Interviewer: The target is a Dabb family protein from Desulfomicrobiaceae: MIGHIVMWTLKPEVDGKSAAENAAVMKSMLDALPTAIDVIQDFHVSTRMMATNMEVEVLLFSTFATEEDLDAYQRHPEHQKCVDFIRSVVASRKFVDYHF

The starting binder is a nanobody, numbered sequentially along its chain: QVQLQESGGGLVQPGGSLRLSCAASGDFDSINTVGWYRQAPGHQRELVAVKLILLGPSYTESVKGRFTISRDNARKMVYLQMNSLKPEDTAVYYCNARSVDTRSPRVKRYDYWGQGTQVTVSS

Co-folded model of the target and the binder:
């Protein structure tokens, strides 16, 4: 099993939309991916951090059966469309991929 | 629950056009993804077009530039505009809607299918 965790911070404003508005769009786009990407086992996107010692505005938690499945997810055309939007609004990205 | 009903199929000559309609009833606002699939006799059902919420559509290669998927949330409709139809487009066309339950991390997928509408392209 593979865990894939991503944490983003967003630009304060892009094309008249705030970080909070863009976080909501980002969550909405990402939440649809499991309808198209069958290799996703667990998938959760949060824009509501309870507590953190880091700057984070959007969090993704996801799991996959194998490293091959994670690679298929990352290469998937619908995922690539999400990445294109994310690049336009993201200030920073951190991630962890782990075995369990 | 979402129920889907297709209409607009029929017999058309090569090079012709058809517009397929898919009327949704029930909780269409919960639907993340709409699509059209087709099945010819003796073949597996294949993807024609898919549209995820907030993302641009995707098409199978053989229909790119000829077919256009659209979604009208106010009318609870999904459409497939089919132009420059070819004999190889002959199939039963199915409307599809998909949602996921995001209340927990474990992905739960829901698929909804229409009954299909026949499209026949013949000289």
């Amino acid at each position: 099993m593979i865990g894939h965790i991503v944490m983003w911070t967003l630009k304060p404003e892009v094309d008249g939309k705030s970080a909070a508005e863009n976080a909501a769009v980002m969550k909405s786009m990402l939440d649809a991916l499991p309808t198209a990407i069958d290799v996703i086992q667990d998938f959760h996107v949060s824009t509501r951090m309870m507590a953190t010692n880091m700057e984070v505005e959007v969090l993704l938690f996801s799991t996959f059966a194998t490293e091959e499945d994670l690679d298929a997810y990352q290469r998937h055309p619908e995922h690539q469309k999400c990445v294109d939007f994310i690049r336009s609004v993201v200030a920073s990205r951190k991630f962890v991929d782990y075995h369990f | 629950q979402v129920q889907l009903q297709e209409s607009g199929g029929g017999l058309v000559q090569p090079g012709g056009s058809l517009r397929l309609s898919c009327a949704a009833s029930g909780d269409f606002d919960s639907i993340n993804t709409v699509g059209w699939y087709r099945q010819a006799p003796g073949h597996q059902r294949e993807l024609v077009a898919v549209k995820l919420i907030l993302l641009g559509p995707s098409y199978t290669e053989s229909v790119k530039g000829r077919f256009t998927i659209s979604r009208d949330n106010a009318r609870k409709m999904v459409y497939l505009q089919m132009n420059s139809l070819k004999p190889e487009d002959t199939a039963v066309y199915y409307c599809n809607a998909r949602s996921v339950d995001t209340r927990s991390p474990r992905v739960k997928r829901y698929d909804y299918w229409g009954q299909g509408t026949q499209v026949t392209v013949s000289s």

Designer: All structures and binding effects here are model predictions, not experimental findings.

Interviewer: The first mutant carries I53Q, in the binder's CDR2, where isoleucine only grazes the target's helical residues S28 and A32. What happens?

Designer: Predicted affinity falls sharply, and the model cannot place the binder reliably. The isoleucine's faint contacts don't explain so large a loss. The starting design remains the reference, the best so far, on which each mutant is built.

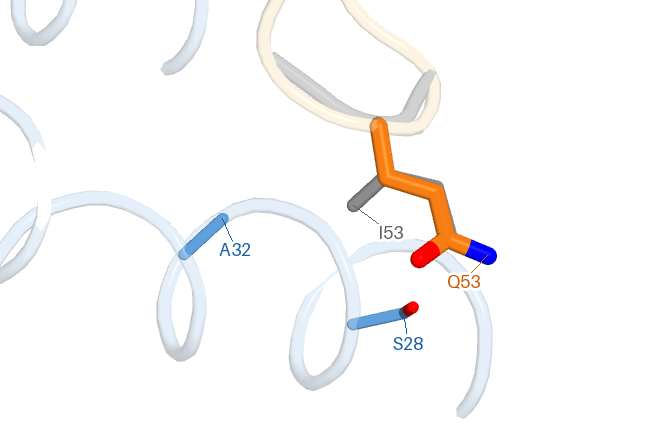
I53Q beside target S28 and A32, with the old side chain gray, the new one orange and target residues blue. The close-ups each come from a single predicted structure, whose polar contacts are dashed; the discussion ignores those that don't recur across predictions.

Interviewer: And L55Q? That CDR2 leucine rests against target M29, K81 and C82.

Designer: Predicted affinity falls, so leucine stays. Glutamine still reaches M29 and K81 but loses C82. Methionine, cysteine and the stem of a lysine make a greasy patch, which probably suits leucine better than a polar amide.

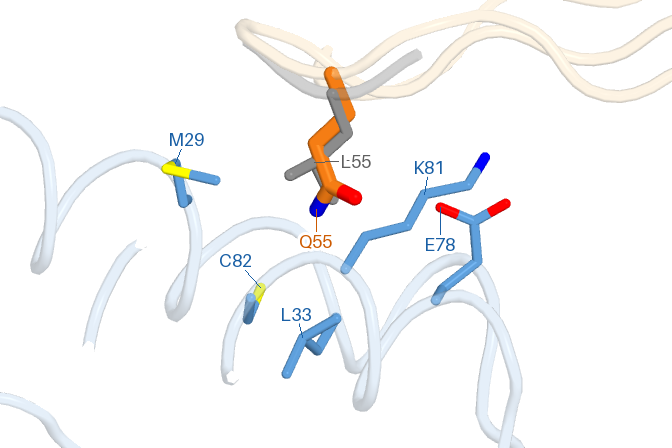
L55Q with target M29, L33, E78, K81 and C82.

Interviewer: In CDR3, V100 lies against the target's P34 and T35. What does V100G do?

Designer: It brings a large fall in predicted affinity, with no trustworthy pose, and is dropped. Glycine has no side chain to cover those residues, and its flexibility may also loosen the loop.

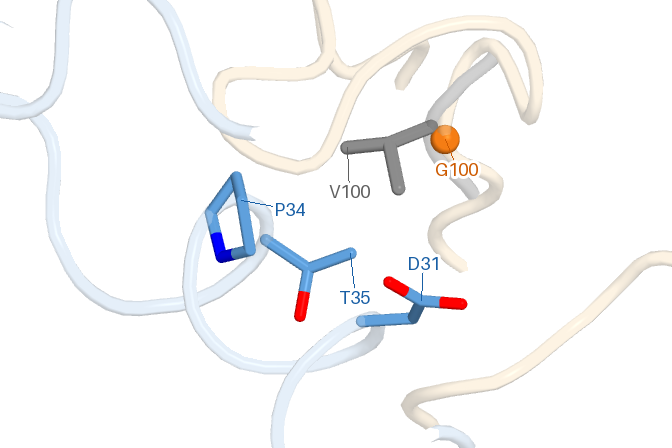
V100G overlaid on the reference pose, with target D31, P34 and T35.

Interviewer: Next come V50I, G56R and P105I together. In CDR2, V50 brushes target E78, and G56 hydrogen-bonds to K81 through its backbone. In CDR3, P105 meets H44 and F61 and forms a backbone-to-backbone hydrogen bond with F43.

Designer: Predicted affinity rises, and this becomes the reference. I50 lightly touches A36 and E78. R56 keeps the backbone bond, lies along K81 and adds a salt bridge to D84. I105 keeps the F43 bond and sits against D42 and F61, while the binder's P57 loses a backbone bond to K81. The charge pairing or the larger nonpolar side chains could help, but this mutant cannot separate them.

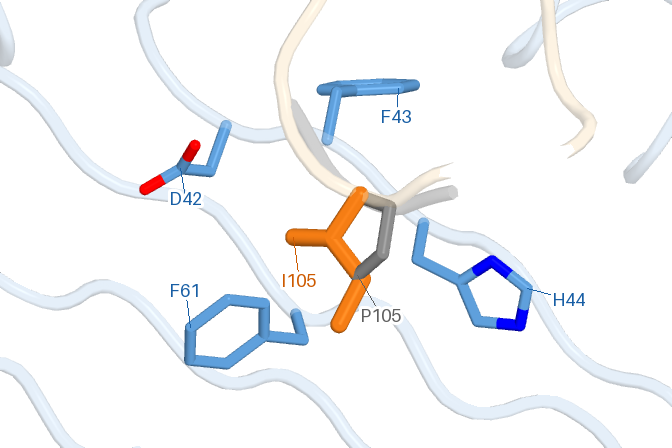
P105I with target D42, F43, H44 and F61.

Interviewer: What about N32Q in CDR1, where asparagine contacts target A32 and T35?

Designer: Here predicted affinity rises again, and Q32 joins the reference. The longer glutamine contacts only A32, so the contacts offer no clear reason for the gain.

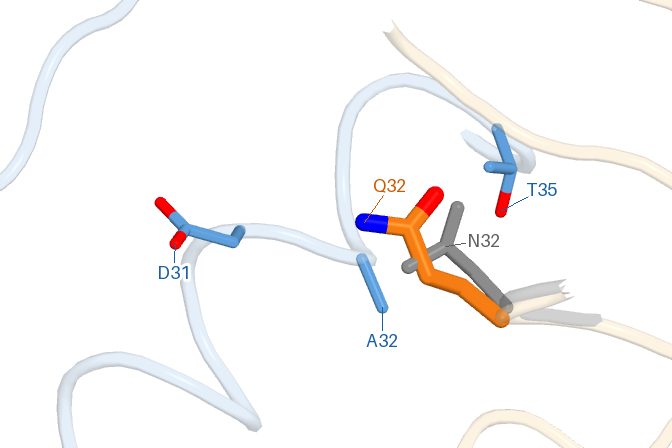
N32Q with target D31, A32 and T35.

Interviewer: Now I53Q returns on this reference, where the isoleucine skims target S28, M29 and A32. How does it fare?

Designer: Predicted affinity rises, and the mutation is carried forward. Q53 hydrogen-bonds to the side chain and backbone of S28 and leans on A32, while the binder's L54 gains contact with S28. An amide suits those polar groups, yet the same mutation fares badly in the starting design. Its benefit seems to depend on the intervening mutations, though which ones is unclear.

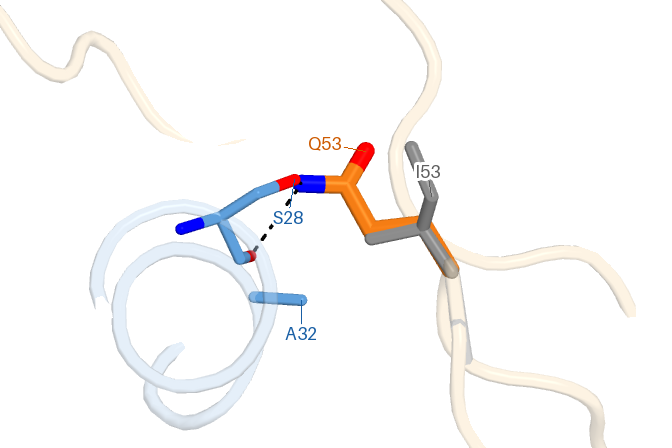
I53Q with target S28 and A32.

Interviewer: R98, in CDR3, lies against target T35 and hydrogen-bonds to its backbone. What comes of R98L?

Designer: Predicted affinity holds about level, and the reference keeps arginine. Leucine preserves the T35 contact without the hydrogen bond, suggesting that the bond adds little or that nonpolar contact compensates.

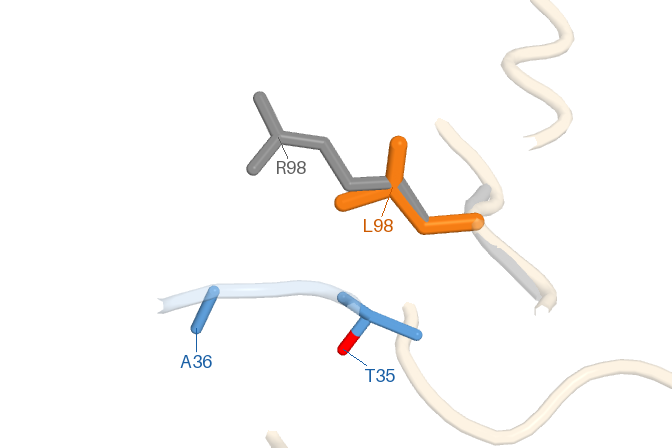
R98L with target T35 and A36.

Interviewer: And T102S, at a CDR3 threonine that touches target D31?

Designer: There is no appreciable change in predicted affinity, so the reference stands. Serine lacks threonine's methyl group and makes no lasting target contact, which implies that touching D31 is worth little.

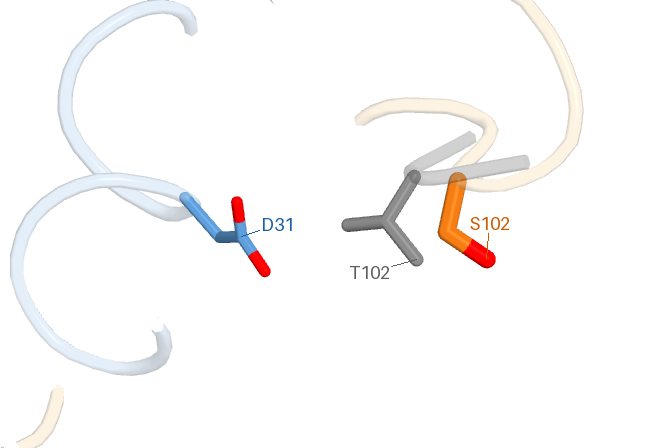
T102S beside target D31.

Interviewer: Back in CDR2, P57 now only grazes target K81. What follows from P57Y?

Designer: Predicted affinity falls steeply, no dependable pose emerges, and proline stays. Its slight contact doesn't account for that. Proline may hold the loop in shape for its neighbors, or tyrosine may be too bulky here.

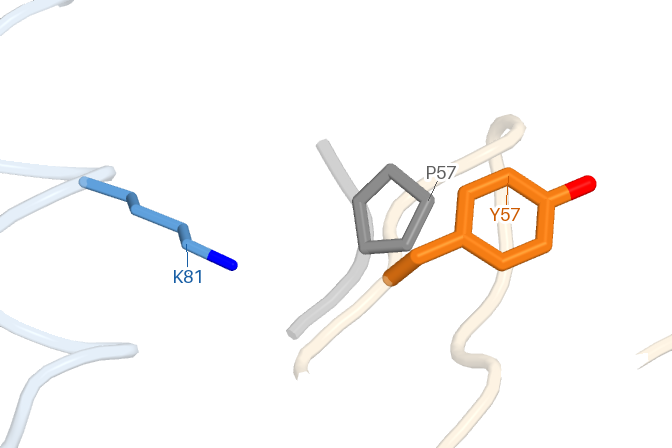
P57Y beside target K81.

Interviewer: What if T102G removes the side chain that meets target D31 altogether?

Designer: Predicted affinity is essentially unchanged, and so is the reference. G102 has no persistent target contact, while the binder's Q32 picks up a hydrogen bond to the D31 backbone. As with serine, the threonine looks dispensable.

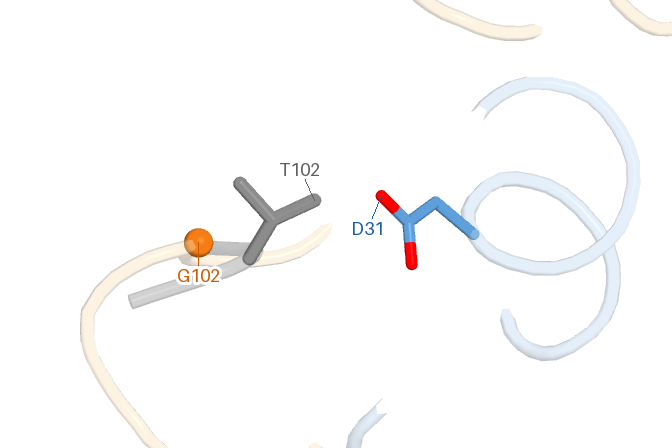
T102G beside target D31.

Interviewer: S58, in CDR2, hydrogen-bonds to target E78 and K81. How does S58V do?

Designer: A large fall in predicted affinity rules it out, and the binder's placement becomes uncertain. Serine's hydroxyl can both donate and accept hydrogen bonds, which suits a spot between a glutamate and a lysine. Valine's side chain can do neither, a likely reason for the loss.

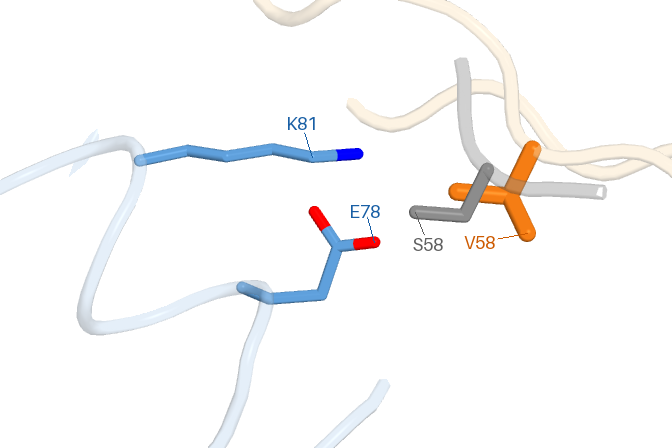
S58V with target E78 and K81.

Interviewer: The next mutant combines S58E, S99F and T102K. S58 has those bonds to target E78 and K81, S99 in CDR3 brushes T35, and T102 touches D31.

Designer: Predicted affinity falls a long way, and none is kept. The pose shifts, with neither E58 nor F99 holding a target contact, while K102 bonds to the D31 backbone and meets P34. Elsewhere, binder L52 gains T35, L55 gains E78 and R98 forms a salt bridge with D38, but Q32 loses A32 and T33 loses its bond and contact with T35. Repulsion between E58 and the target's E78 might contribute, though no mutation can be singled out.

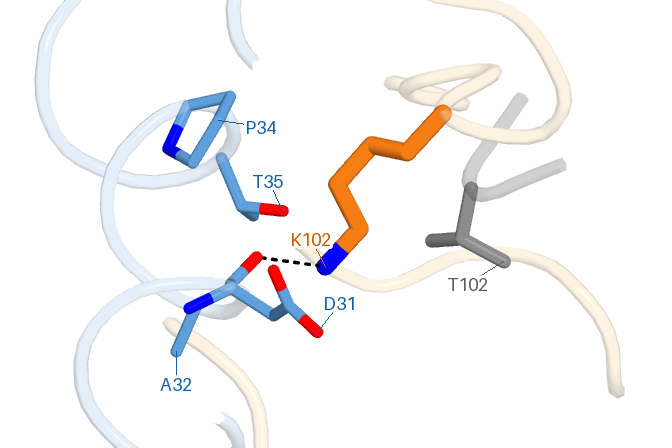
T102K with target D31, A32, P34 and T35, the old binder overlaid on the new pose.

Interviewer: Then P57A, S99T and I105R. P57 and S99 lightly touch target K81 and T35, respectively. In this reference, I105 sits against D42, H44 and F61 and has the backbone bond to F43.

Designer: The set is discarded after a large fall in predicted affinity. A57 and T99 keep their faint contacts, but R105 retains only D42. Binder R106 gains Q41 and V107 gains F43, while L54 loses S28, T102 loses D31 and R109 loses its bond to the D38 backbone. A charged arginine may fit poorly beside the aromatic F61, although removing the proline could matter too.

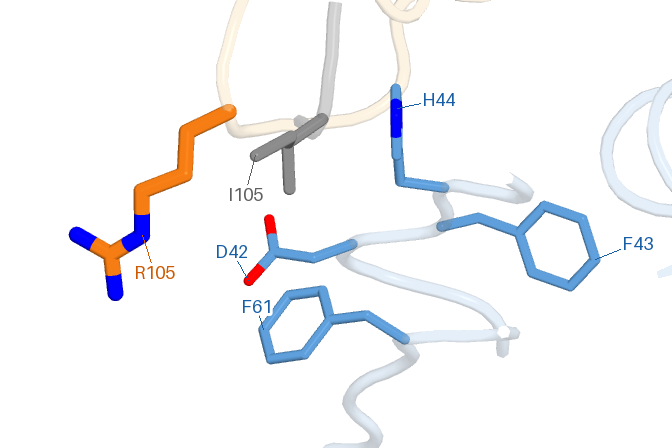
I105R with target D42, F43, H44 and F61.

Interviewer: What about L52G, L55S and S58P, all in CDR2? L52 nestles among target A32, L33, A36 and E78, L55 covers M29, K81 and C82, and S58 bonds to E78 and K81.

Designer: Predicted affinity falls heavily, the model settles on no reliable arrangement, and the reference stands. Both leucines and the hydroxyl at 58 go at once, plausibly undoing much of the loop's hold on the helices. Their separate shares are unknown.

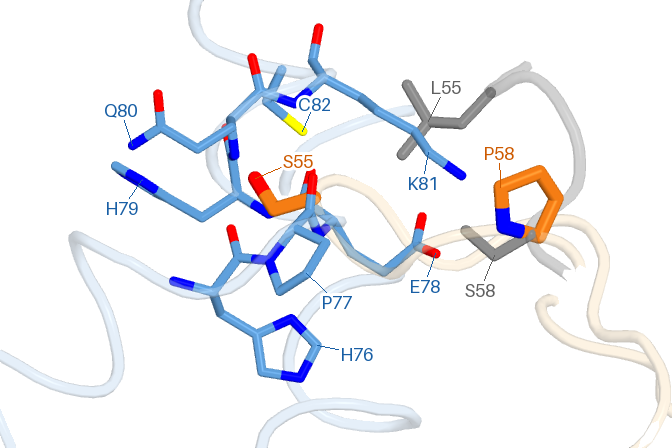
L55S and S58P overlaid on the reference pose, with target H76, P77, E78, H79, Q80, K81 and C82.

Interviewer: Another mutant has L52N, S58G and R109E. L52 and S58 have the contacts just described. R109, in CDR3, lies against target D38 and hydrogen-bonds to the backbone of P34, I37, D38 and I40.

Designer: Again predicted affinity falls sharply, with no credible pose, and nothing is carried forward. Arginine can donate hydrogen bonds to backbone carbonyls where this helix turns into a loop, whereas glutamate cannot and may repel D38. But N52 also brings polarity to a mostly nonpolar patch, and G58 lacks the hydroxyl, so any of them could be responsible.

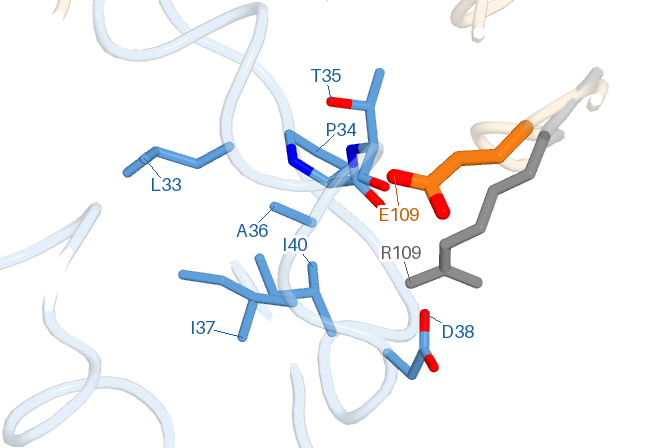
R109E overlaid on the reference pose, with target L33, P34, T35, A36, I37, D38 and I40.

Interviewer: R56 lies along target K81, bonds to it through the binder's backbone and forms a salt bridge with D84. What does R56I do?

Designer: Predicted affinity stays about the same, and arginine remains. Isoleucine preserves both interactions with K81 but has no salt bridge. The charge pairing therefore seems unnecessary, and is a doubtful explanation for the earlier gain that included G56R.

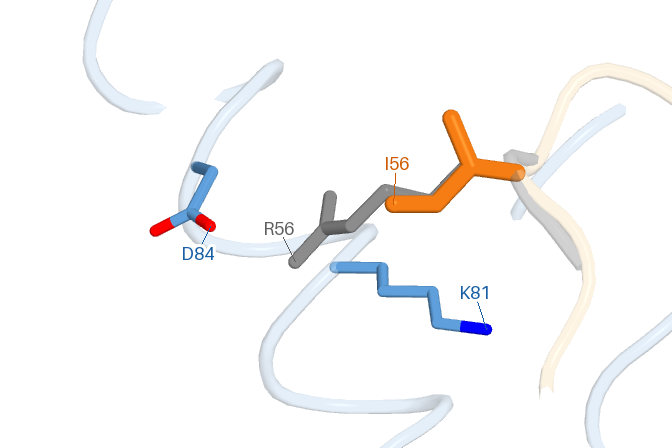
R56I with target K81 and D84.

Interviewer: And S58K, replacing the serine that bonds to target E78 and K81?

Designer: The fall in predicted affinity is large, so serine stays. Lysine only skims those residues. It could in principle pair with E78, but is probably too long and may be repelled by K81. Together with valine, it suggests that this spot needs a side chain both small and polar.

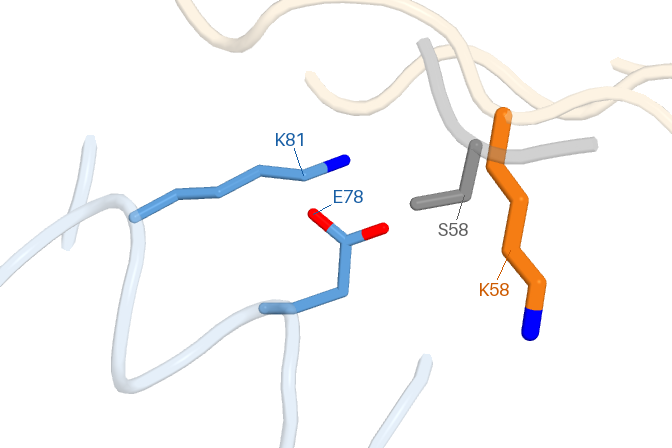
S58K with target E78 and K81.

Interviewer: Which design is best overall?

Designer: The reference carrying N32Q, V50I, I53Q, G56R and P105I. Its predicted affinity is far above the starting design's, and its interface is modelled with confidence.

Its sequence is: QVQLQESGGGLVQPGGSLRLSCAASGDFDSIQTVGWYRQAPGHQRELVAIKLQLLRPSYTESVKGRFTISRDNARKMVYLQMNSLKPEDTAVYYCNARSVDTRSIRVKRYDYWGQGTQVTVSS

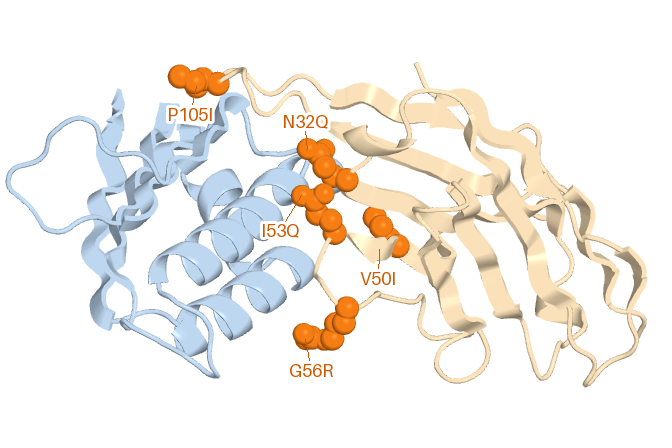
The whole final complex, with the target pale blue, the binder pale orange and side chains that differ from the start as orange spheres.

Interviewer: What does this target want from a binder?

Designer: Against its helices, the predictions favor nonpolar side chains: binder L55 over target M29 and C82, and V100 over P34 and T35. L52 looks similarly suited to L33 and A36, though it never changes alone. They also favor a small hydroxyl at binder position 58, between target E78 and K81, and proline over tyrosine at 57. Glutamine is preferred at 32, and at 53 opposite target S28, the latter only alongside the other retained mutations.

At the target's strands, the favored design uses I105 against F61, with backbone bonds from binder 105 and 107 to F43 and Q41. Its R109 bonds to the target's backbone around D38. These roles are less certain because no single mutation tests them.

Binder positions 56, 98 and 102 tolerate their individual substitutions without gain. The predictions argue against making 55 polar, stripping the side chain from 100, or putting a nonpolar or long charged residue at 58, and more tentatively against arginine at 105 or glutamate at 109.